User: The target is the ESX-1 secretion-associated protein from Mycobacteroides.

Target sequence: MNPGLNVNPEELKKLAEHLNGTVTEFNATAGHLTQLAGELPRLLQGKAGDAARAAMGEFVTALSELGAEEQRIAEKVSDFAKTFASGESLRATAITQTRNG

Starting binder: MSSVEAFIRERMSEASEVLEAIESGDPSPEDVAEFLVDAAETFKYLRKNSDDPEAQKLLQEYAEMVLEVLAEFIELN

Predicted complex (target, then binder):
Amino acid sequence: MNPGLNVNPEELKKLAEHLNGTVTEFNATAGHLTQLAGELPRLLQGKAGDAARAAMGEFVTALSELGAEEQRIAEKVSDFAKTFASGESLRATAITQTRNG
Amino acid sequence: MSSVEAFIRERMSEASEVLEAIESGDPSPEDVAEFLVDAAETFKYLRKNSDDPEAQKLLQEYAEMVLEVLAEFIELN
């Protein structure tokens, strides 16, 4: 088989790992923002403080939702890579068994 | 550079200006609050309009800059 620009399971695995790394970073940032936003009432009082705190809550939600979306994509890429790799292994095994049989 | 990358970098530049004001010891609380509100809206917009890995990396960097602005504001005040 002459592999050209076909699907490469190792590249798909690397993509899934990068996506999982991104998920980890978004979740960590969301957690840090949550911690720090708790201090805002001390520094930004009144309507401005209320608005800033609400906005940071929305920011955290957006980060968490993006992380969840990226996680679903990473899982699909990983599942596809496993399915593709398994198909290649089955074809190689079938060829070997036919030759030996 | 994509238009999404250019937009994110412009927002990062604005975050740097707010951070500099905080570090110089004369932040306007209203300006910091406005920045935080604008940052949340900017991030929500960009997450809906960005689906490639490079843009996701820049979104994470932008979120880290917003975190730094907030952290420094809290630390110095």

Reply: All structures here are computed, as is every verdict on whether binding grows, fades or holds steady, so nothing is measured.

User: What happens with Phe43Thr in the binder's second helix, together with Phe73Trp in its third?

Reply: The calculation disfavors the pair. Phe43 lies against the target's Phe59, Ala62 and Leu63, whereas the smaller threonine reaches only Ala62. Trp73 keeps the old contacts with target Leu43 and Leu44. Lost nonpolar packing may matter, but neither change can be singled out.

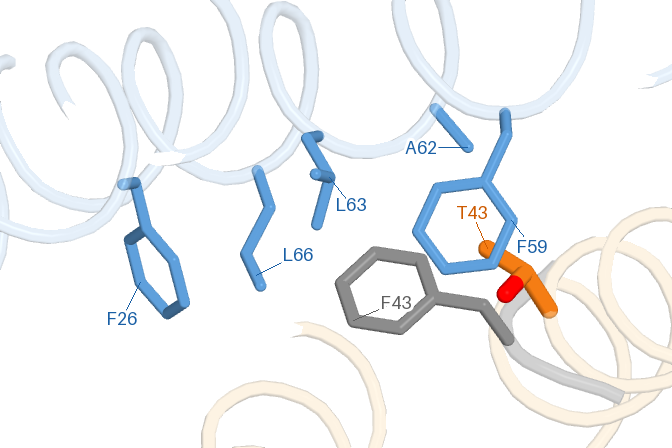
Phe43Thr near target Phe59, Ala62 and Leu63, with the old side chain gray, the new one orange and target residues blue. Only one of the repeated predictions is pictured each time, with dashes for its possible hydrogen bonds; the text follows the consensus of the predictions, so the two can differ.

User: What about Pro29Asn and Arg47Lys, both in the second helix?

Reply: They are predicted to strengthen binding, and this design becomes the parent. Pro29 only grazes target Leu44, while asparagine rests against it and hydrogen-bonds to the backbone of target Leu43. Lys47 retains arginine's salt bridge to target Glu65 and contact with Ala62, and adds Leu66. Either change could be responsible.

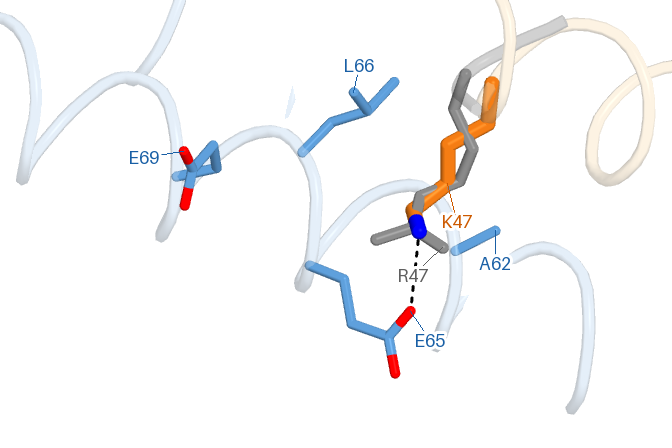
Arg47Lys beside target Ala62, Glu65 and Leu66.

User: And Leu67Tyr with Phe73Ile in the third helix?

Reply: Predicted binding is far weaker. In the parent, Leu67 sits against target Thr29, His32 and Leu33, and Phe73 covers target Leu43 and Leu44. The new design cannot be placed reliably on the target, so crowding by tyrosine or lost coverage with isoleucine remains a guess.

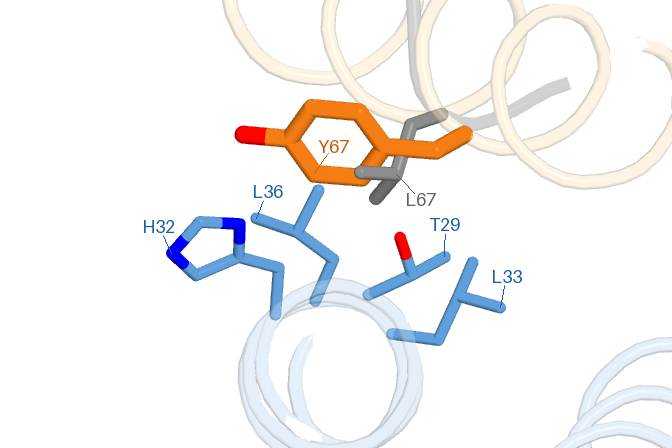
Leu67Tyr near target Thr29, His32 and Leu33.

User: How does Ala40Val fare in the second helix?

Reply: It is strongly disfavored by the calculation. Valine touches target Ala55 and Phe59 just as alanine does, but binder Leu36 loses target Leu40 and Ala52. The branched side chain may be too bulky where the helices approach closely.

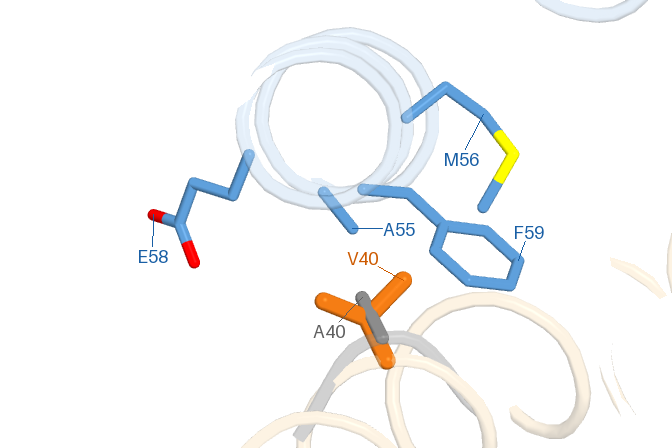
Ala40Val facing target Ala55 and Phe59.

User: What does Leu59Thr do in the binder's third helix?

Reply: It is predicted to weaken binding. Both side chains merely brush target Leu66, and the distant binder Asn77 loses target Leu43, so the contacts explain little. Threonine is more polar and less suited to helices, which may contribute.

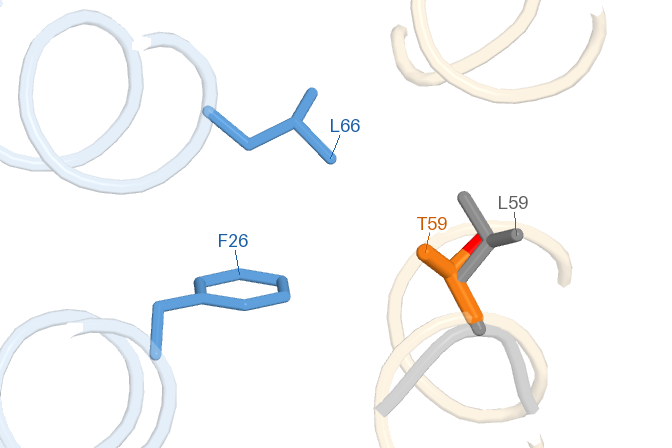
Leu59Thr near target Phe26 and Leu66.

User: And Ala33Gly in the second helix?

Reply: Predicted binding stays about the same, and the parent is kept. Alanine's methyl group meets target Ala48, while glycine only skims Leu44 and Ala52. That small contact appears dispensable.

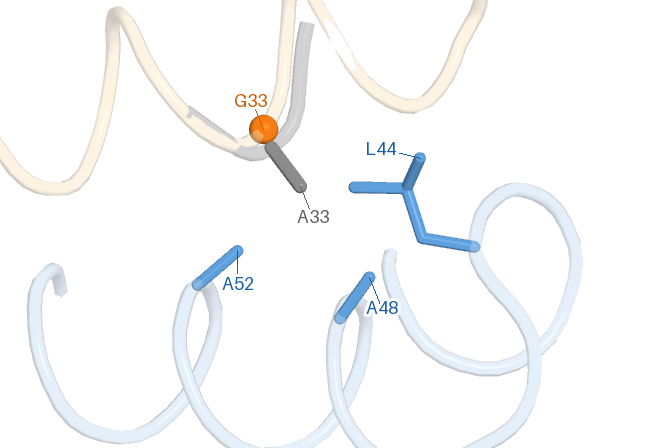
Ala33Gly near target Leu44, Ala48 and Ala52.

User: What about Asn77Ile, at the binder's C-terminal end?

Reply: The calculation disfavors it heavily. Isoleucine touches target Leu43 as asparagine does, but that leucine loses its contact with binder Phe73 and its backbone hydrogen bond with binder Asn29. A polar residue may suit this end better, though the direct contact does not show why.

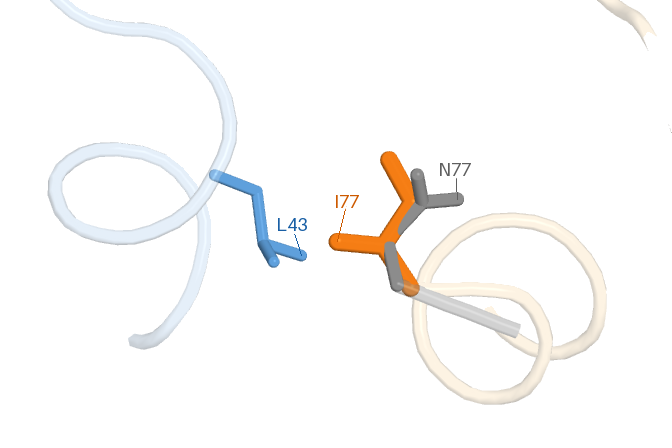
Asn77Ile beside target Leu43.

User: How do Gln60Gly and Phe73Tyr do together in the third helix?

Reply: They leave predicted binding essentially unchanged, so neither is kept. Glycine gives up glutamine's packing against target Glu25 and Phe26 and its hydrogen bond to Thr29. Tyrosine still covers target Leu43 and Leu44. Binder Asn29 loses its hydrogen bond too, so neither bond looks essential, unless the changes offset each other.

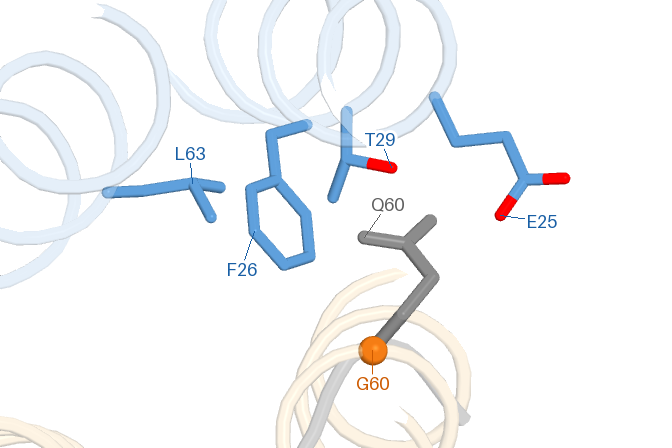
Gln60Gly near target Glu25, Phe26 and Thr29.

User: What about Gln56Arg in the same helix?

Reply: The calculation is indifferent, and the parent stays. Glutamine hydrogen-bonds to target Glu70, whereas arginine forms salt bridges with Glu69 and Glu70 and touches Leu66. The charges match, but such pairs often gain little because they must compete with water.

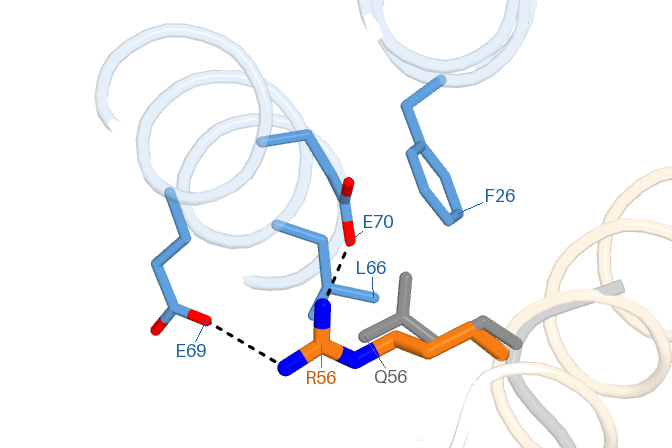
Gln56Arg near target Leu66, Glu69 and Glu70.

User: And Asn77Trp at the binder's end?

Reply: It is predicted to weaken binding sharply. Tryptophan keeps the contact with target Leu43, while binder Asn29 loses its hydrogen bond and binder Glu64 comes near the like-charged target Glu25. The cause is unclear, but as with isoleucine, a larger nonpolar residue seems unwelcome.

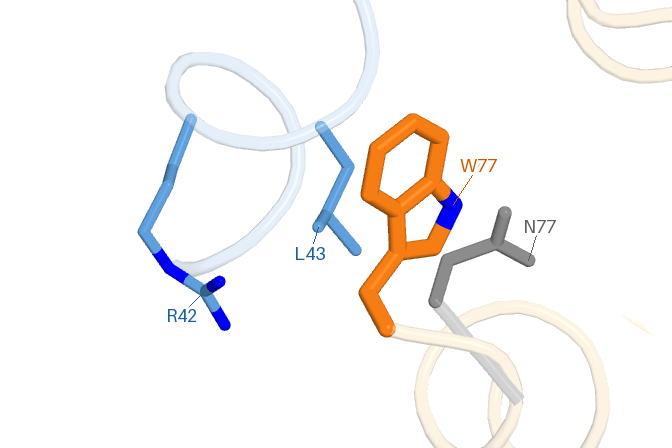
Asn77Trp beside target Arg42 and Leu43.

User: What does Ile74Leu do, late in the third helix?

Reply: Predicted binding holds level, so the parent remains. Leucine keeps target Leu36 and Glu39, trading contact with Leu43 for a backbone hydrogen bond to Arg42. Either of these similarly sized nonpolar side chains seems to fit.

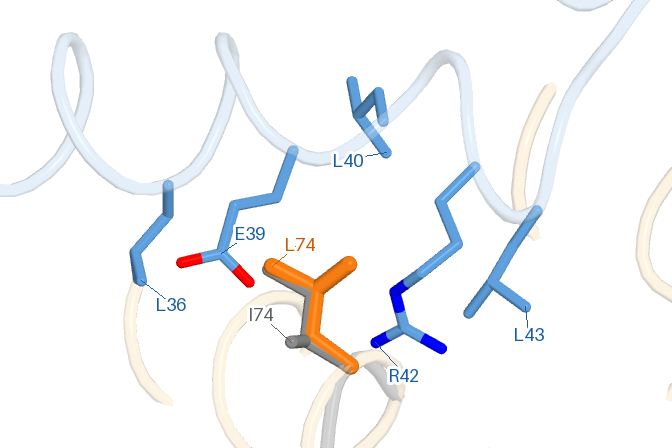
Ile74Leu among target Leu36, Glu39, Arg42 and Leu43.

User: How about Ala40Ile in the second helix?

Reply: This is strongly disfavored by the calculation. Isoleucine adds target Glu58 to alanine's contacts with Ala55 and Phe59, but binder Lys47 loses target Ala62. Taken with valine, this suggests that the site has little room for a branched side chain.

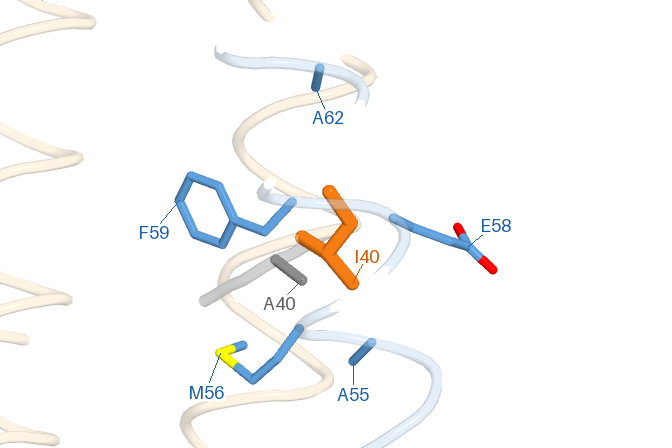
Ala40Ile facing target Ala55, Glu58 and Phe59.

User: And Phe73Tyr alone?

Reply: It makes no real difference to predicted binding and is not carried forward. The ring still lies on target Leu43 and Leu44, so the added hydroxyl seems tolerated. This also suggests that Gln60Gly is roughly neutral by itself.

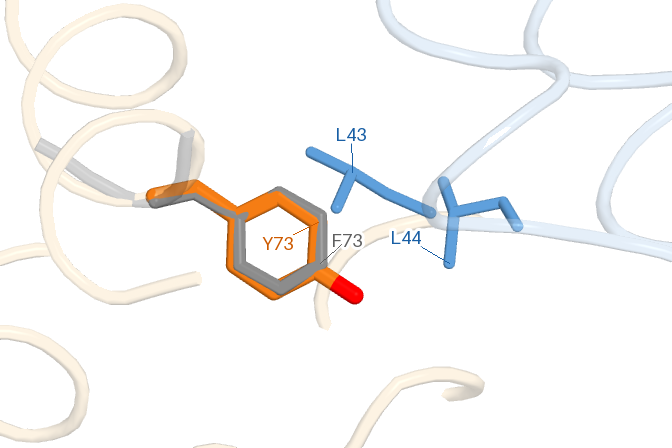
Phe73Tyr against target Leu43 and Leu44.

User: What happens with Phe43Ser in the second helix?

Reply: The calculation favors it, making this design the parent. Phenylalanine touches target Phe59, Ala62, Leu63 and Leu66, and serine keeps only Phe59. However, binder Ala39 gains target Phe59, binder Lys44 packs against target Glu58, and binder Ser50 reaches target Leu66. Removing the ring may let the helices settle differently, so lost packing here need not be costly.

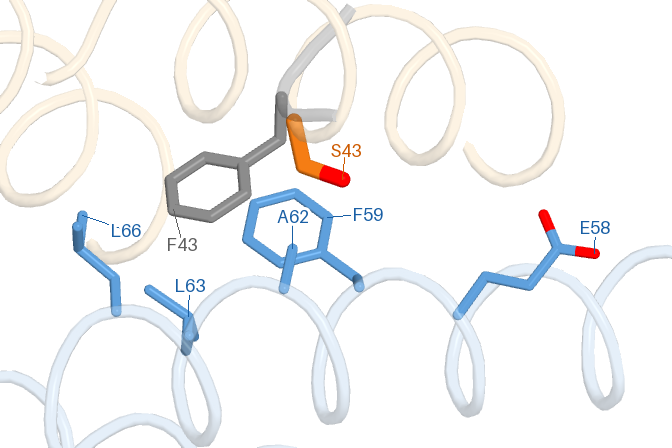
Phe43Ser near target Phe59, Ala62, Leu63 and Leu66.

User: What about Ala39Phe, one turn earlier?

Reply: Binding is predicted to weaken greatly. The parent's alanine touches target Phe59, and with phenylalanine no trustworthy arrangement of the complex emerges. The large ring plausibly has no room there.

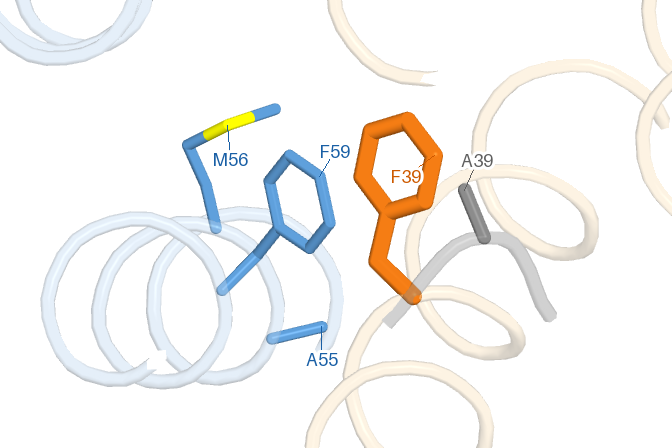
Ala39Phe near target Ala55, Met56 and Phe59.

User: And Ser43Thr with Ser50Ala, in the loop after the second helix?

Reply: The pair is disfavored by the calculation. Threonine keeps serine's contact with target Phe59, but Ala50 hardly reaches target Leu66, where Ser50 rests. Binder Leu59 also loses target Phe59 and Leu63. Either the added methyl or the missing hydroxyl could disturb the fit.

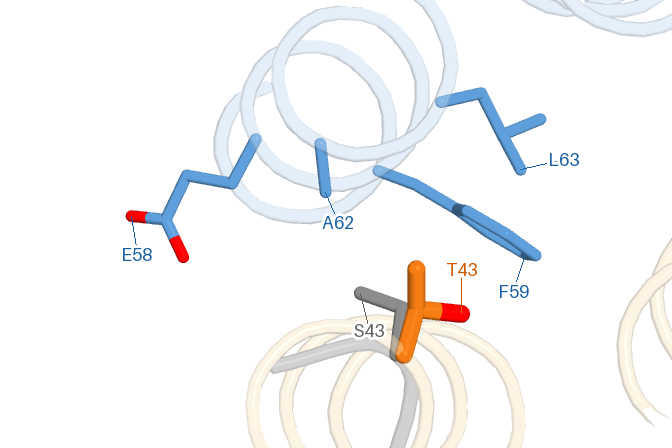
Ser43Thr near target Phe59, Ala62 and Leu63.

User: How do Gln56Lys and Leu67Pro fare in the third helix?

Reply: Together they are predicted to weaken binding. Lysine turns glutamine's hydrogen bond with target Glu70 into a salt bridge. Proline keeps target His32 and Leu33 but loses Thr29. Since proline distorts helices and arginine at 56 is tolerated, proline is the likelier cause, though it is not tested alone.

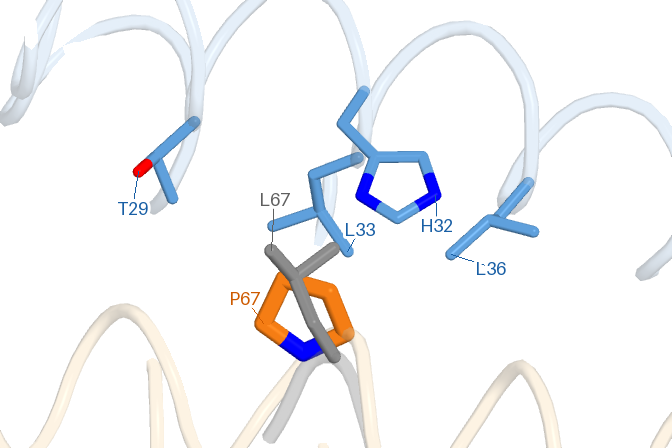
Leu67Pro near target Thr29, His32 and Leu33.

User: What about Ser43Thr with Phe73Trp?

Reply: The calculation disfavors this design by a wide margin. Threonine adds target Ala62 to Phe59, and tryptophan adds target Leu40 to Leu43 and Leu44. Meanwhile, binder Ala33, Ser50 and Leu59 lose target Ala48, Leu66 and Phe59, respectively. The extra bulk may shift the binder, but the two effects cannot be separated.

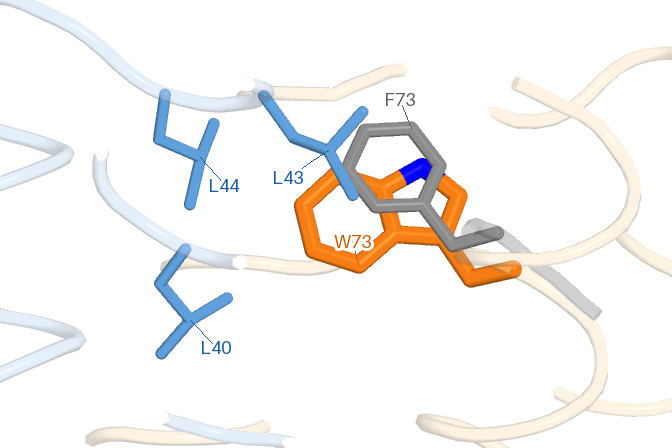
Phe73Trp against target Leu40, Leu43 and Leu44.

User: Which design is best overall?

Reply: The one carrying Pro29Asn, Arg47Lys and Phe43Ser, which is predicted to bind more strongly than the starting binder.

Final sequence: MSSVEAFIRERMSEASEVLEAIESGDPSNEDVAEFLVDAAETSKYLKKNSDDPEAQKLLQEYAEMVLEVLAEFIELN

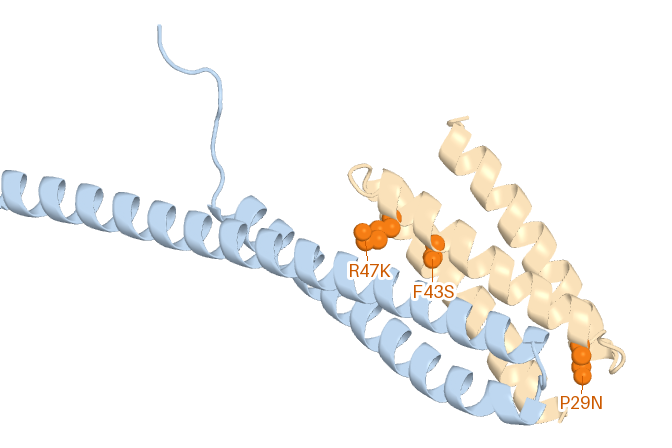
The final complex, with the target pale blue, the binder pale orange and side chains that differ from the start as orange spheres.

User: What does this target want from a binder?

Reply: The predictions favor two helices lying along a largely nonpolar surface. Binder Leu36, Leu70, Phe73 and Ile74 cover the patch around target Leu36, Leu40, Leu43 and Leu44, with tyrosine tolerated at 73 and leucine at 74. Binder Leu59, Tyr62, Ala63 and Val66 gather around target Phe59, and binder Leu67 meets target Thr29, His32 and Leu33.

Near target Ala55 and Phe59, the calculation prefers small side chains: alanine at binder positions 39 and 40, and serine at 43. Binder Lys44 and Lys47 pair with target Glu58 and Glu65, although a positive charge at 56 brings no predicted gain. Asparagine is favored at 77, and also at 29 when introduced with Lys47.

The predictions argue against phenylalanine at binder position 39, branched side chains at 40, threonine at 59 and large nonpolar residues at 77. Threonine at 43, tyrosine or proline at 67, and isoleucine or tryptophan at 73 also warrant caution, though each is seen only alongside another change.